The surface covered by this binder lies on Ribonuclease H from Vibrio. It is a patch of strands carrying small nonpolar side chains, a tyrosine and a glutamate, bordered by loops and an acidic stretch of helix. The binder was a helical miniprotein of 65 residues. All structures here were modeled, so every effect on binding is a prediction rather than a measurement.

Target sequence: MKNESSALYIAVTASNLGGGIGLVVYDELGQLIDQQCLPMQGYTSNTDLELIALVECMQYARDGDVIYTSSDFCVRGFNEWIDTWKQKGWRKSDKKPVANRDLWQQVDALRGEKYVEVIRATSSTHQALNEAHNMAKQALSKL

Starting binder: SSGLTDAERRRELNLRREYRQSKIALYQAMAAAGEITEEQLAVAEQLNRERIAHVERELEEIRRR

Each trial made one edit to the baseline, meaning the best design up to that point.

The first edit was Leu47→Phe, in the binder's second helix. The starting design had no reliable placement on the target, so the leucine's contacts were unknown. Predicted binding was greatly improved, and this design became the baseline. Phe47 rested against target Ala7, Glu28 and Val66, suggesting that a broad, rigid ring gave the helix an anchor on the strands.

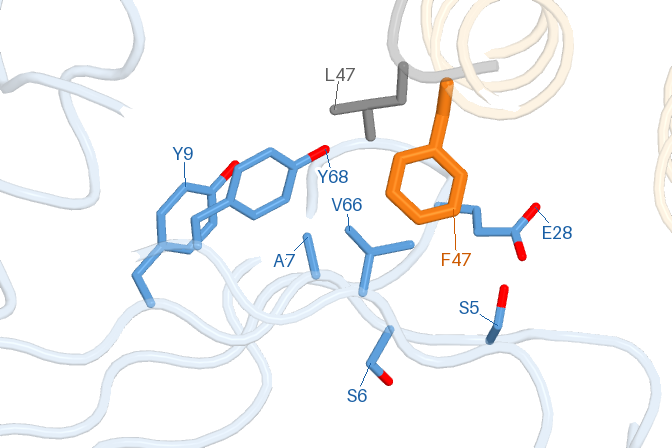
Leu47→Phe, with the old side chain in gray, the new one in orange and target residues, including Ala7, Glu28 and Val66, in blue. Dashes in these pictures mark polar contacts in a single prediction; the text counts only contacts that most of the models share.

Val43→Ala trimmed a side chain one turn away that lay against target Leu29. The variant was inferior by the score, and valine stayed. Alanine still reached Leu29 but probably buried less of it. Binder Arg51 also stopped packing against target Glu117.

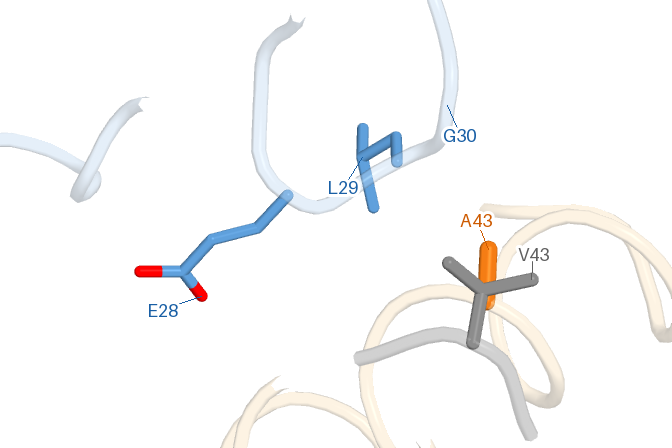
Val43→Ala beside target Glu28, Leu29 and Gly30.

In the first helix, Glu18→Asp shortened a residue with no lasting target contact. Predicted binding was essentially unchanged, so the baseline stood. Aspartate found no partner either. Binder Arg51 again lost its packing against target Glu117, which suggested that this contact alone mattered little.

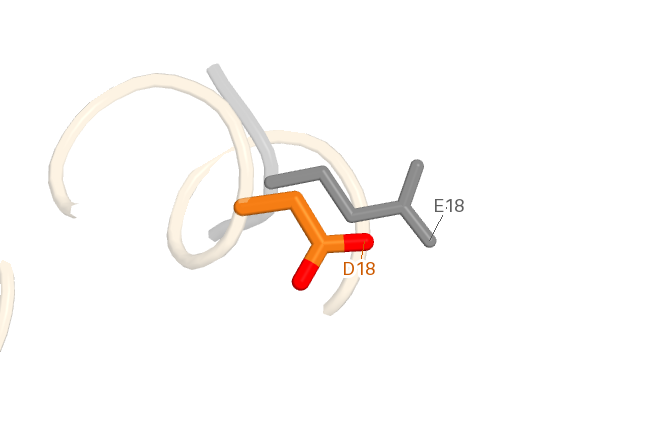
Glu18→Asp, with no target residue near enough to draw.

Arg51→Lys altered a second-helix residue that lay across target Val66, Glu117 and Ile119 and formed a salt bridge with Glu117. The edit was expected to reduce affinity sharply and was dropped. The binder could no longer be placed with confidence. Lysine kept the positive charge, so arginine's flat guanidinium group, able both to pack and to donate several hydrogen bonds, was probably what mattered.

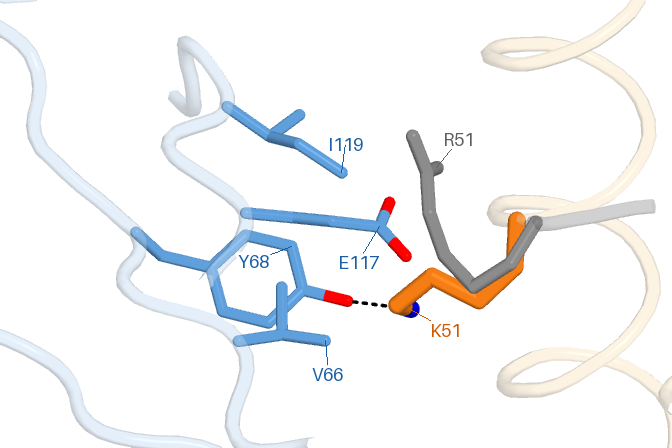
Arg51→Lys near target Val66, Glu117 and Ile119.

Phe47→Asn put a small amide where the ring had met target Ala7, Glu28 and Val66. By the score it was far inferior, and phenylalanine remained. Asn47 hydrogen-bonded to the backbone of Glu28, apparently a poor exchange for nonpolar packing. The first helix changed its contacts too: binder Arg16 gained a hydrogen bond to target Tyr115, while binder Tyr19 left Tyr115 and Gly64.

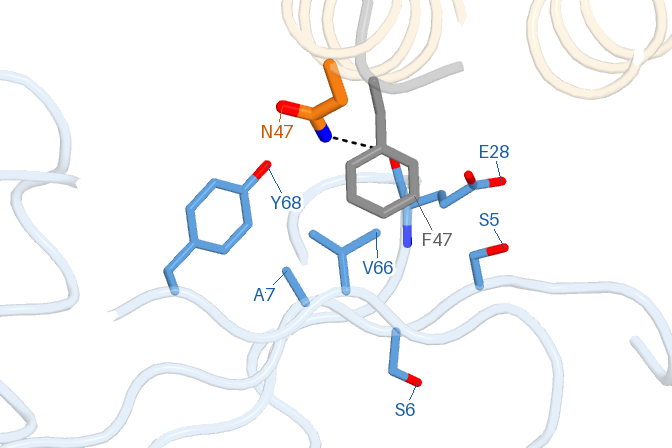
Phe47→Asn among target Ala7, Glu28 and Val66.

Leu26→His changed a first-helix residue that made no consistent contact with the target. Predicted binding stayed about the same, and the edit was not kept. Histidine only grazed target Met1, probably too lightly to matter.

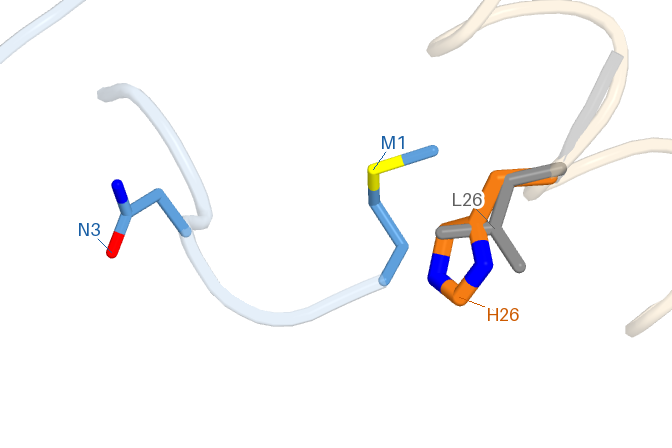
Leu26→His near target Met1 and Asn3.

Next, Asn48→Arg replaced a second-helix residue hydrogen-bonded to target Glu28. Predicted binding was greatly reduced, so asparagine was retained. No dependable pose emerged. Although arginine can pair with glutamate, its length may not have fitted the space beside binder Phe47.

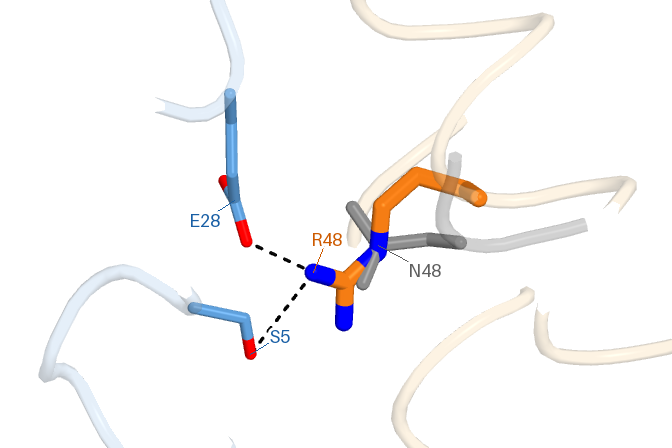
Asn48→Arg beside target Ser5 and Glu28.

Arg51→His returned to the arginine spanning target Val66, Glu117 and Ile119. This edit was expected to reduce affinity and was set aside. Histidine touched the same residues but made no salt bridge, a likely cause of the loss, though contacts elsewhere also changed. Its flat ring may explain why it cost less than lysine.

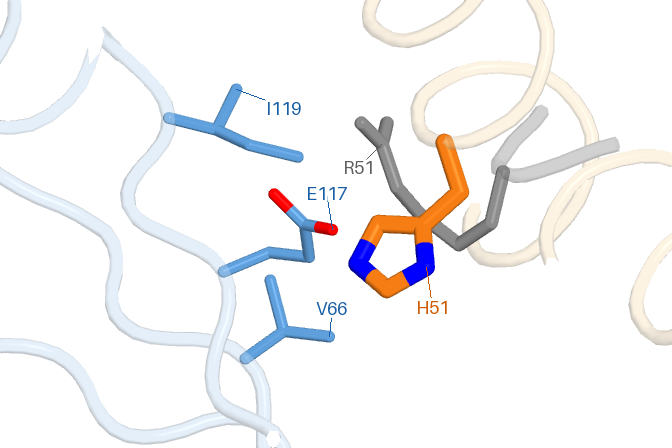
Arg51→His against target Val66, Glu117 and Ile119.

Glu50→Asp removed one methylene from a second-helix residue that had no regular partner on the target. The result was superior by the score and became the baseline. Asp50 hydrogen-bonded to target Tyr68 and His126 and packed against Tyr68, perhaps because the shorter chain held its carboxylate in place. Binder Val43 also reached target Gly30, and binder Phe47 reached Ser6. The backbone of target Gly64 now bonded to binder Arg51 instead of Arg20.

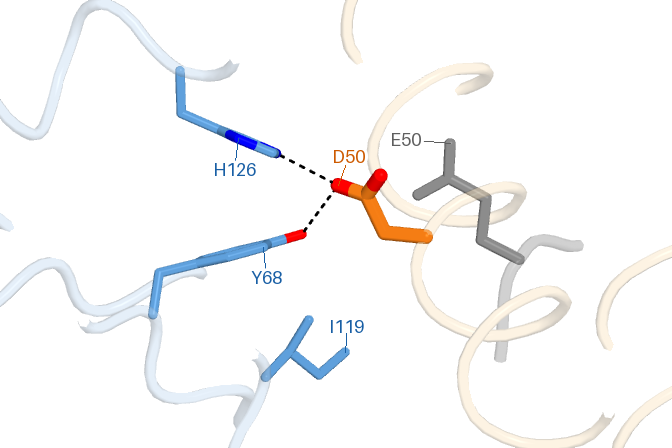
Glu50→Asp with target Tyr68, Ile119 and His126.

Farther along that helix, Glu58→Asp shortened a residue that just brushed target Asn79. Predicted binding was reduced, and glutamate stayed. Asp58 made no persistent contact, and the binder shifted, gaining first-helix contacts while Val43 left target Gly30 and Phe47 left target Ser5 and Ser6. The faint original contact did not readily explain that movement.

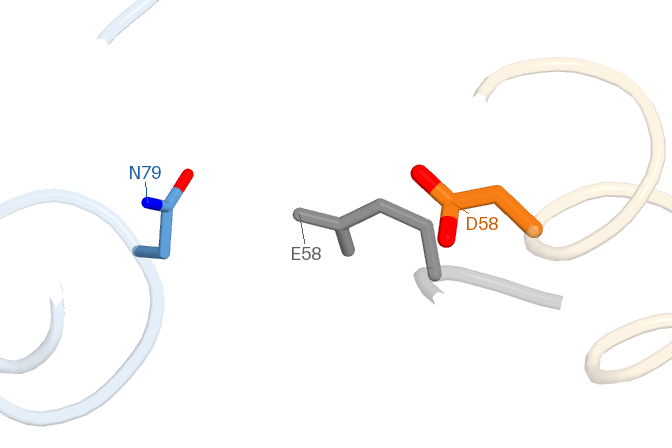
Glu58→Asp near target Asn79.

Phe47→Asp replaced a ring that by now touched target Ser5, Ser6, Ala7, Glu28, Val66 and Tyr68. A large reduction in affinity was expected, and the edit was discarded. The model gave no trustworthy placement. Aspartate presumably gave up the packing while bringing a negative charge close to Glu28.

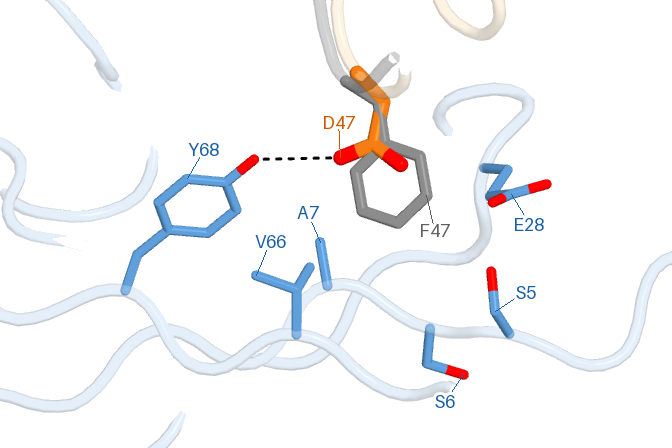
Phe47→Asp among target Ala7, Glu28, Val66 and Tyr68.

Near the end of the second helix, Glu61→Arg reversed a negative charge that sat close to target Glu80. The edit was expected to enhance affinity and was carried into the baseline. Arg61 lay against Glu80, and binder Arg9 gained a salt bridge with target Asp83. Relief of the repulsion between the glutamates was a likely reason for the gain.

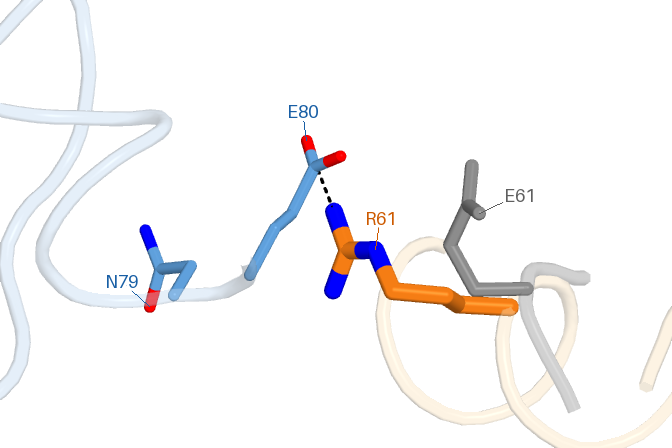
Glu61→Arg beside target Asn79 and Glu80.

Arg57→Ala cut back a second-helix side chain that only skimmed target Ile119. It left predicted binding about level, and the baseline held. Alanine had no stable contact, and the bridge from binder Arg9 to target Asp83 disappeared. That bridge therefore seemed dispensable, and unlikely to account for the benefit of Arg61.

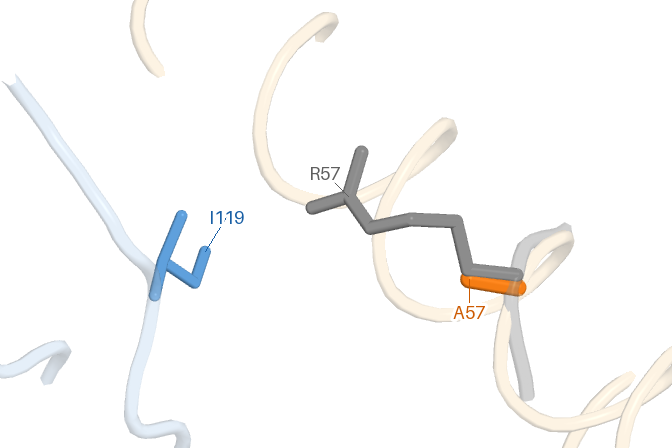
Arg57→Ala near target Ile119.

Asp50→Glu restored the original residue where aspartate had bonded to target Tyr68 and His126 and pressed against Tyr68. The variant was far inferior by the score, so aspartate remained. Glutamate made those hydrogen bonds this time but lacked the packing. Binder Val43 lost target Gly30, and binder Gln46 lost its bond to the backbone of target Thr125, hinting that the longer chain disturbed how the helix sat.

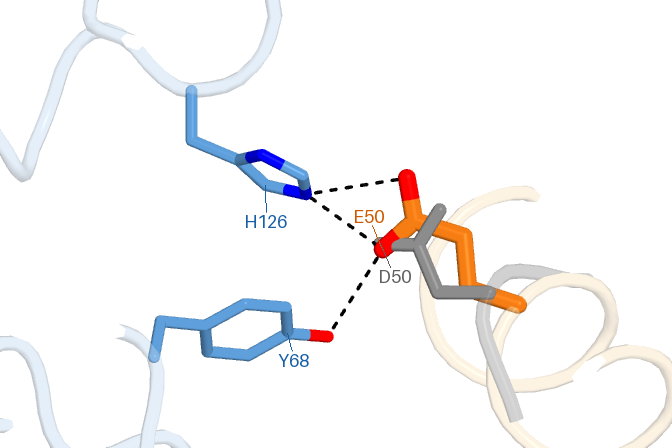
Asp50→Glu with target Tyr68 and His126.

Arg51→Lys was then tried on the newer baseline, where arginine hydrogen-bonded to target Ser5 and the Gly64 backbone, touched Val66 and paired with Glu117. Predicted binding was again greatly reduced, and arginine stayed. Lysine kept the Gly64 bond and lay against Val66 and Glu117, but formed neither the salt bridge nor the Ser5 bond. Its single amino group probably could not serve all these partners at once.

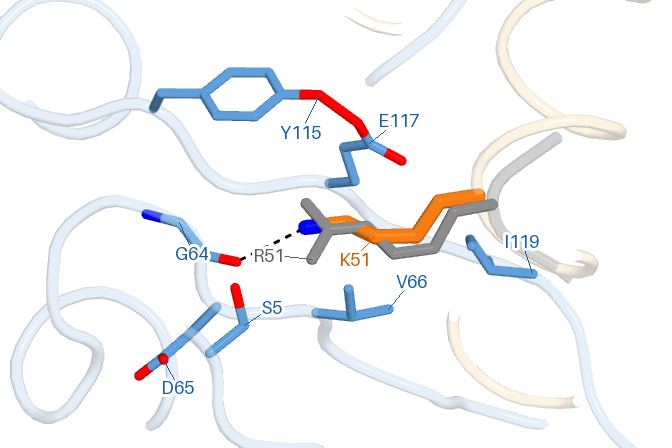
Arg51→Lys among target Ser5, Gly64, Val66 and Glu117.

In the first helix, Arg16→Phe replaced a residue resting on target Tyr115. This was expected to reduce affinity substantially and was not adopted. Phenylalanine also rested on Tyr115, but among other changes binder Phe47 lost contact with target Tyr68. The position may have needed a flexible or positive side chain, though the local contacts did not settle this.

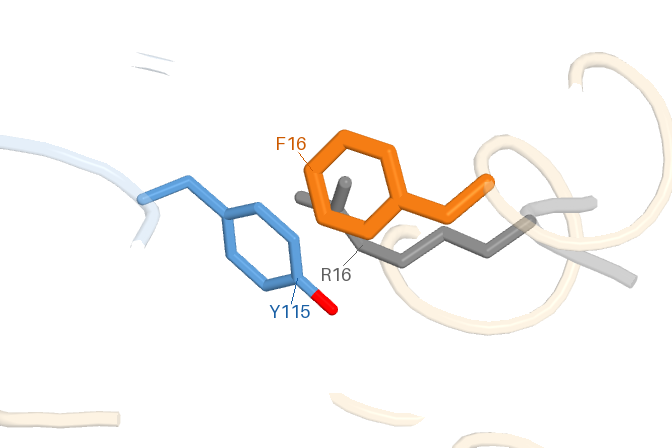
Arg16→Phe beside target Tyr115.

Phe47→Ser placed a small hydroxyl side chain where the ring had covered the patch around target Ala7, Glu28, Val66 and Tyr68. By the score, serine was much inferior, and the baseline was kept. It scarcely reached Tyr68, probably leaving most of the patch unfilled.

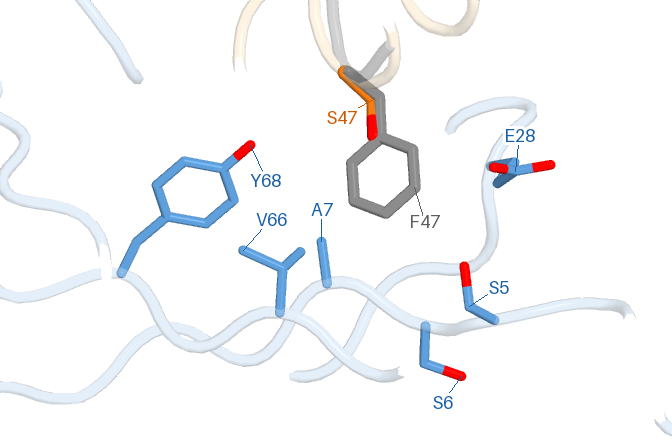
Phe47→Ser among target Ala7, Glu28, Val66 and Tyr68.

Phe47→Leu exchanged the ring on that same patch for the nonpolar starting residue. Predicted binding was steeply reduced, and phenylalanine was retained. Leucine touched target Glu28 and Tyr68 but missed Ser5, Ser6, Ala7 and Val66. Nonpolar character apparently was not enough without the ring's reach and shape.

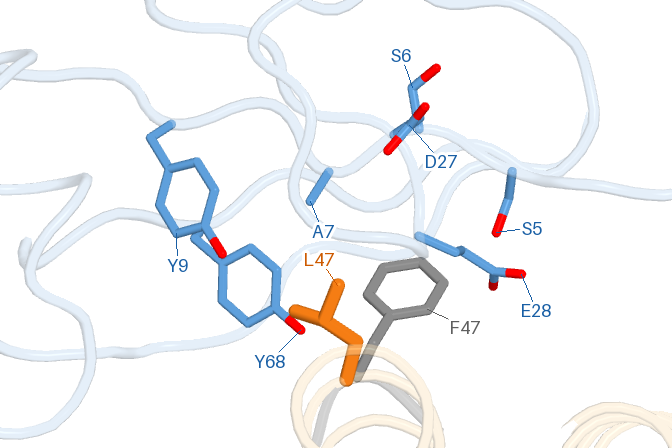
Phe47→Leu near target Ala7, Glu28 and Tyr68.

Arg16→Lys revisited the binder residue lying against target Tyr115. Predicted binding was practically unchanged, so arginine stayed. Lysine preserved the contact. Since phenylalanine had preserved it too, charge or flexibility seemed to matter more than simply touching the tyrosine.

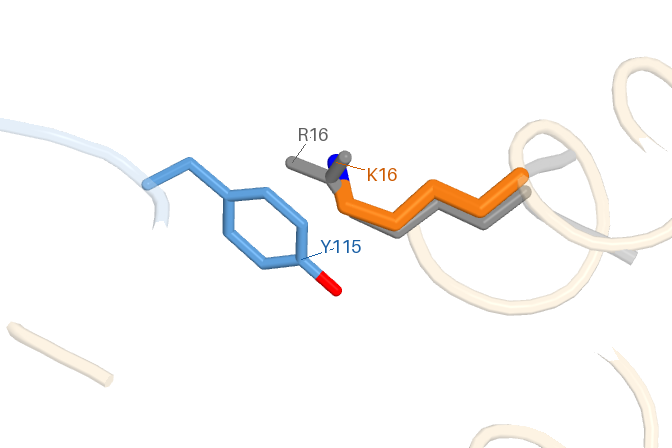
Arg16→Lys beside target Tyr115.

The best design overall carried Leu47→Phe, Glu50→Asp and Glu61→Arg. It was far superior to the start by the score, and its interface was modeled with confidence.

Final binder: SSGLTDAERRRELNLRREYRQSKIALYQAMAAAGEITEEQLAVAEQFNRDRIAHVERELERIRRR

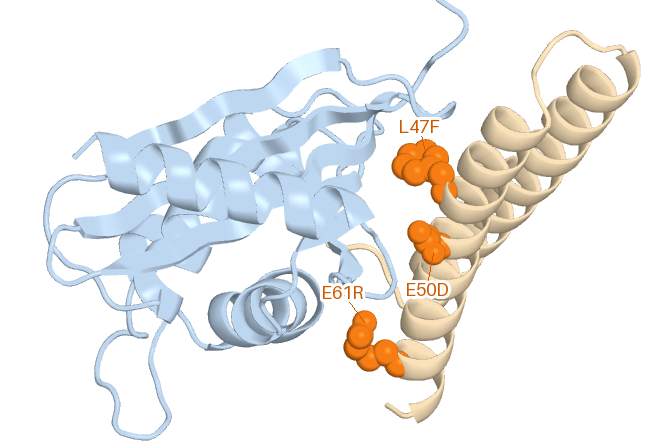
The final complex, with the target in pale blue, the binder in pale orange and side chains that differ from the start as orange spheres.

On this target, the predictions favored an interface carried by the middle of the binder's second helix. Position 47 needed phenylalanine's broad ring over target Ala7, Val66 and their neighbors. Position 50 did better with a short acid against target Tyr68 and His126, and position 51 with arginine, which combined packing, hydrogen bonds and a salt bridge to target Glu117. Around that core, the models preferred valine at 43 against target Leu29, asparagine at 48, arginine at 61 beside target Glu80, and a long positive side chain at 16 against target Tyr115. Binder positions 18, 26 and 57 tolerated the edits tried.

The predictions argued against smaller or polar residues at 47, alanine at 43, arginine at 48, phenylalanine at 16 and an acid facing target Glu80. They also warned against assuming that a swap is harmless because it keeps the charge: lysine at 51, glutamate at 50 and aspartate at 58 all reduced predicted binding.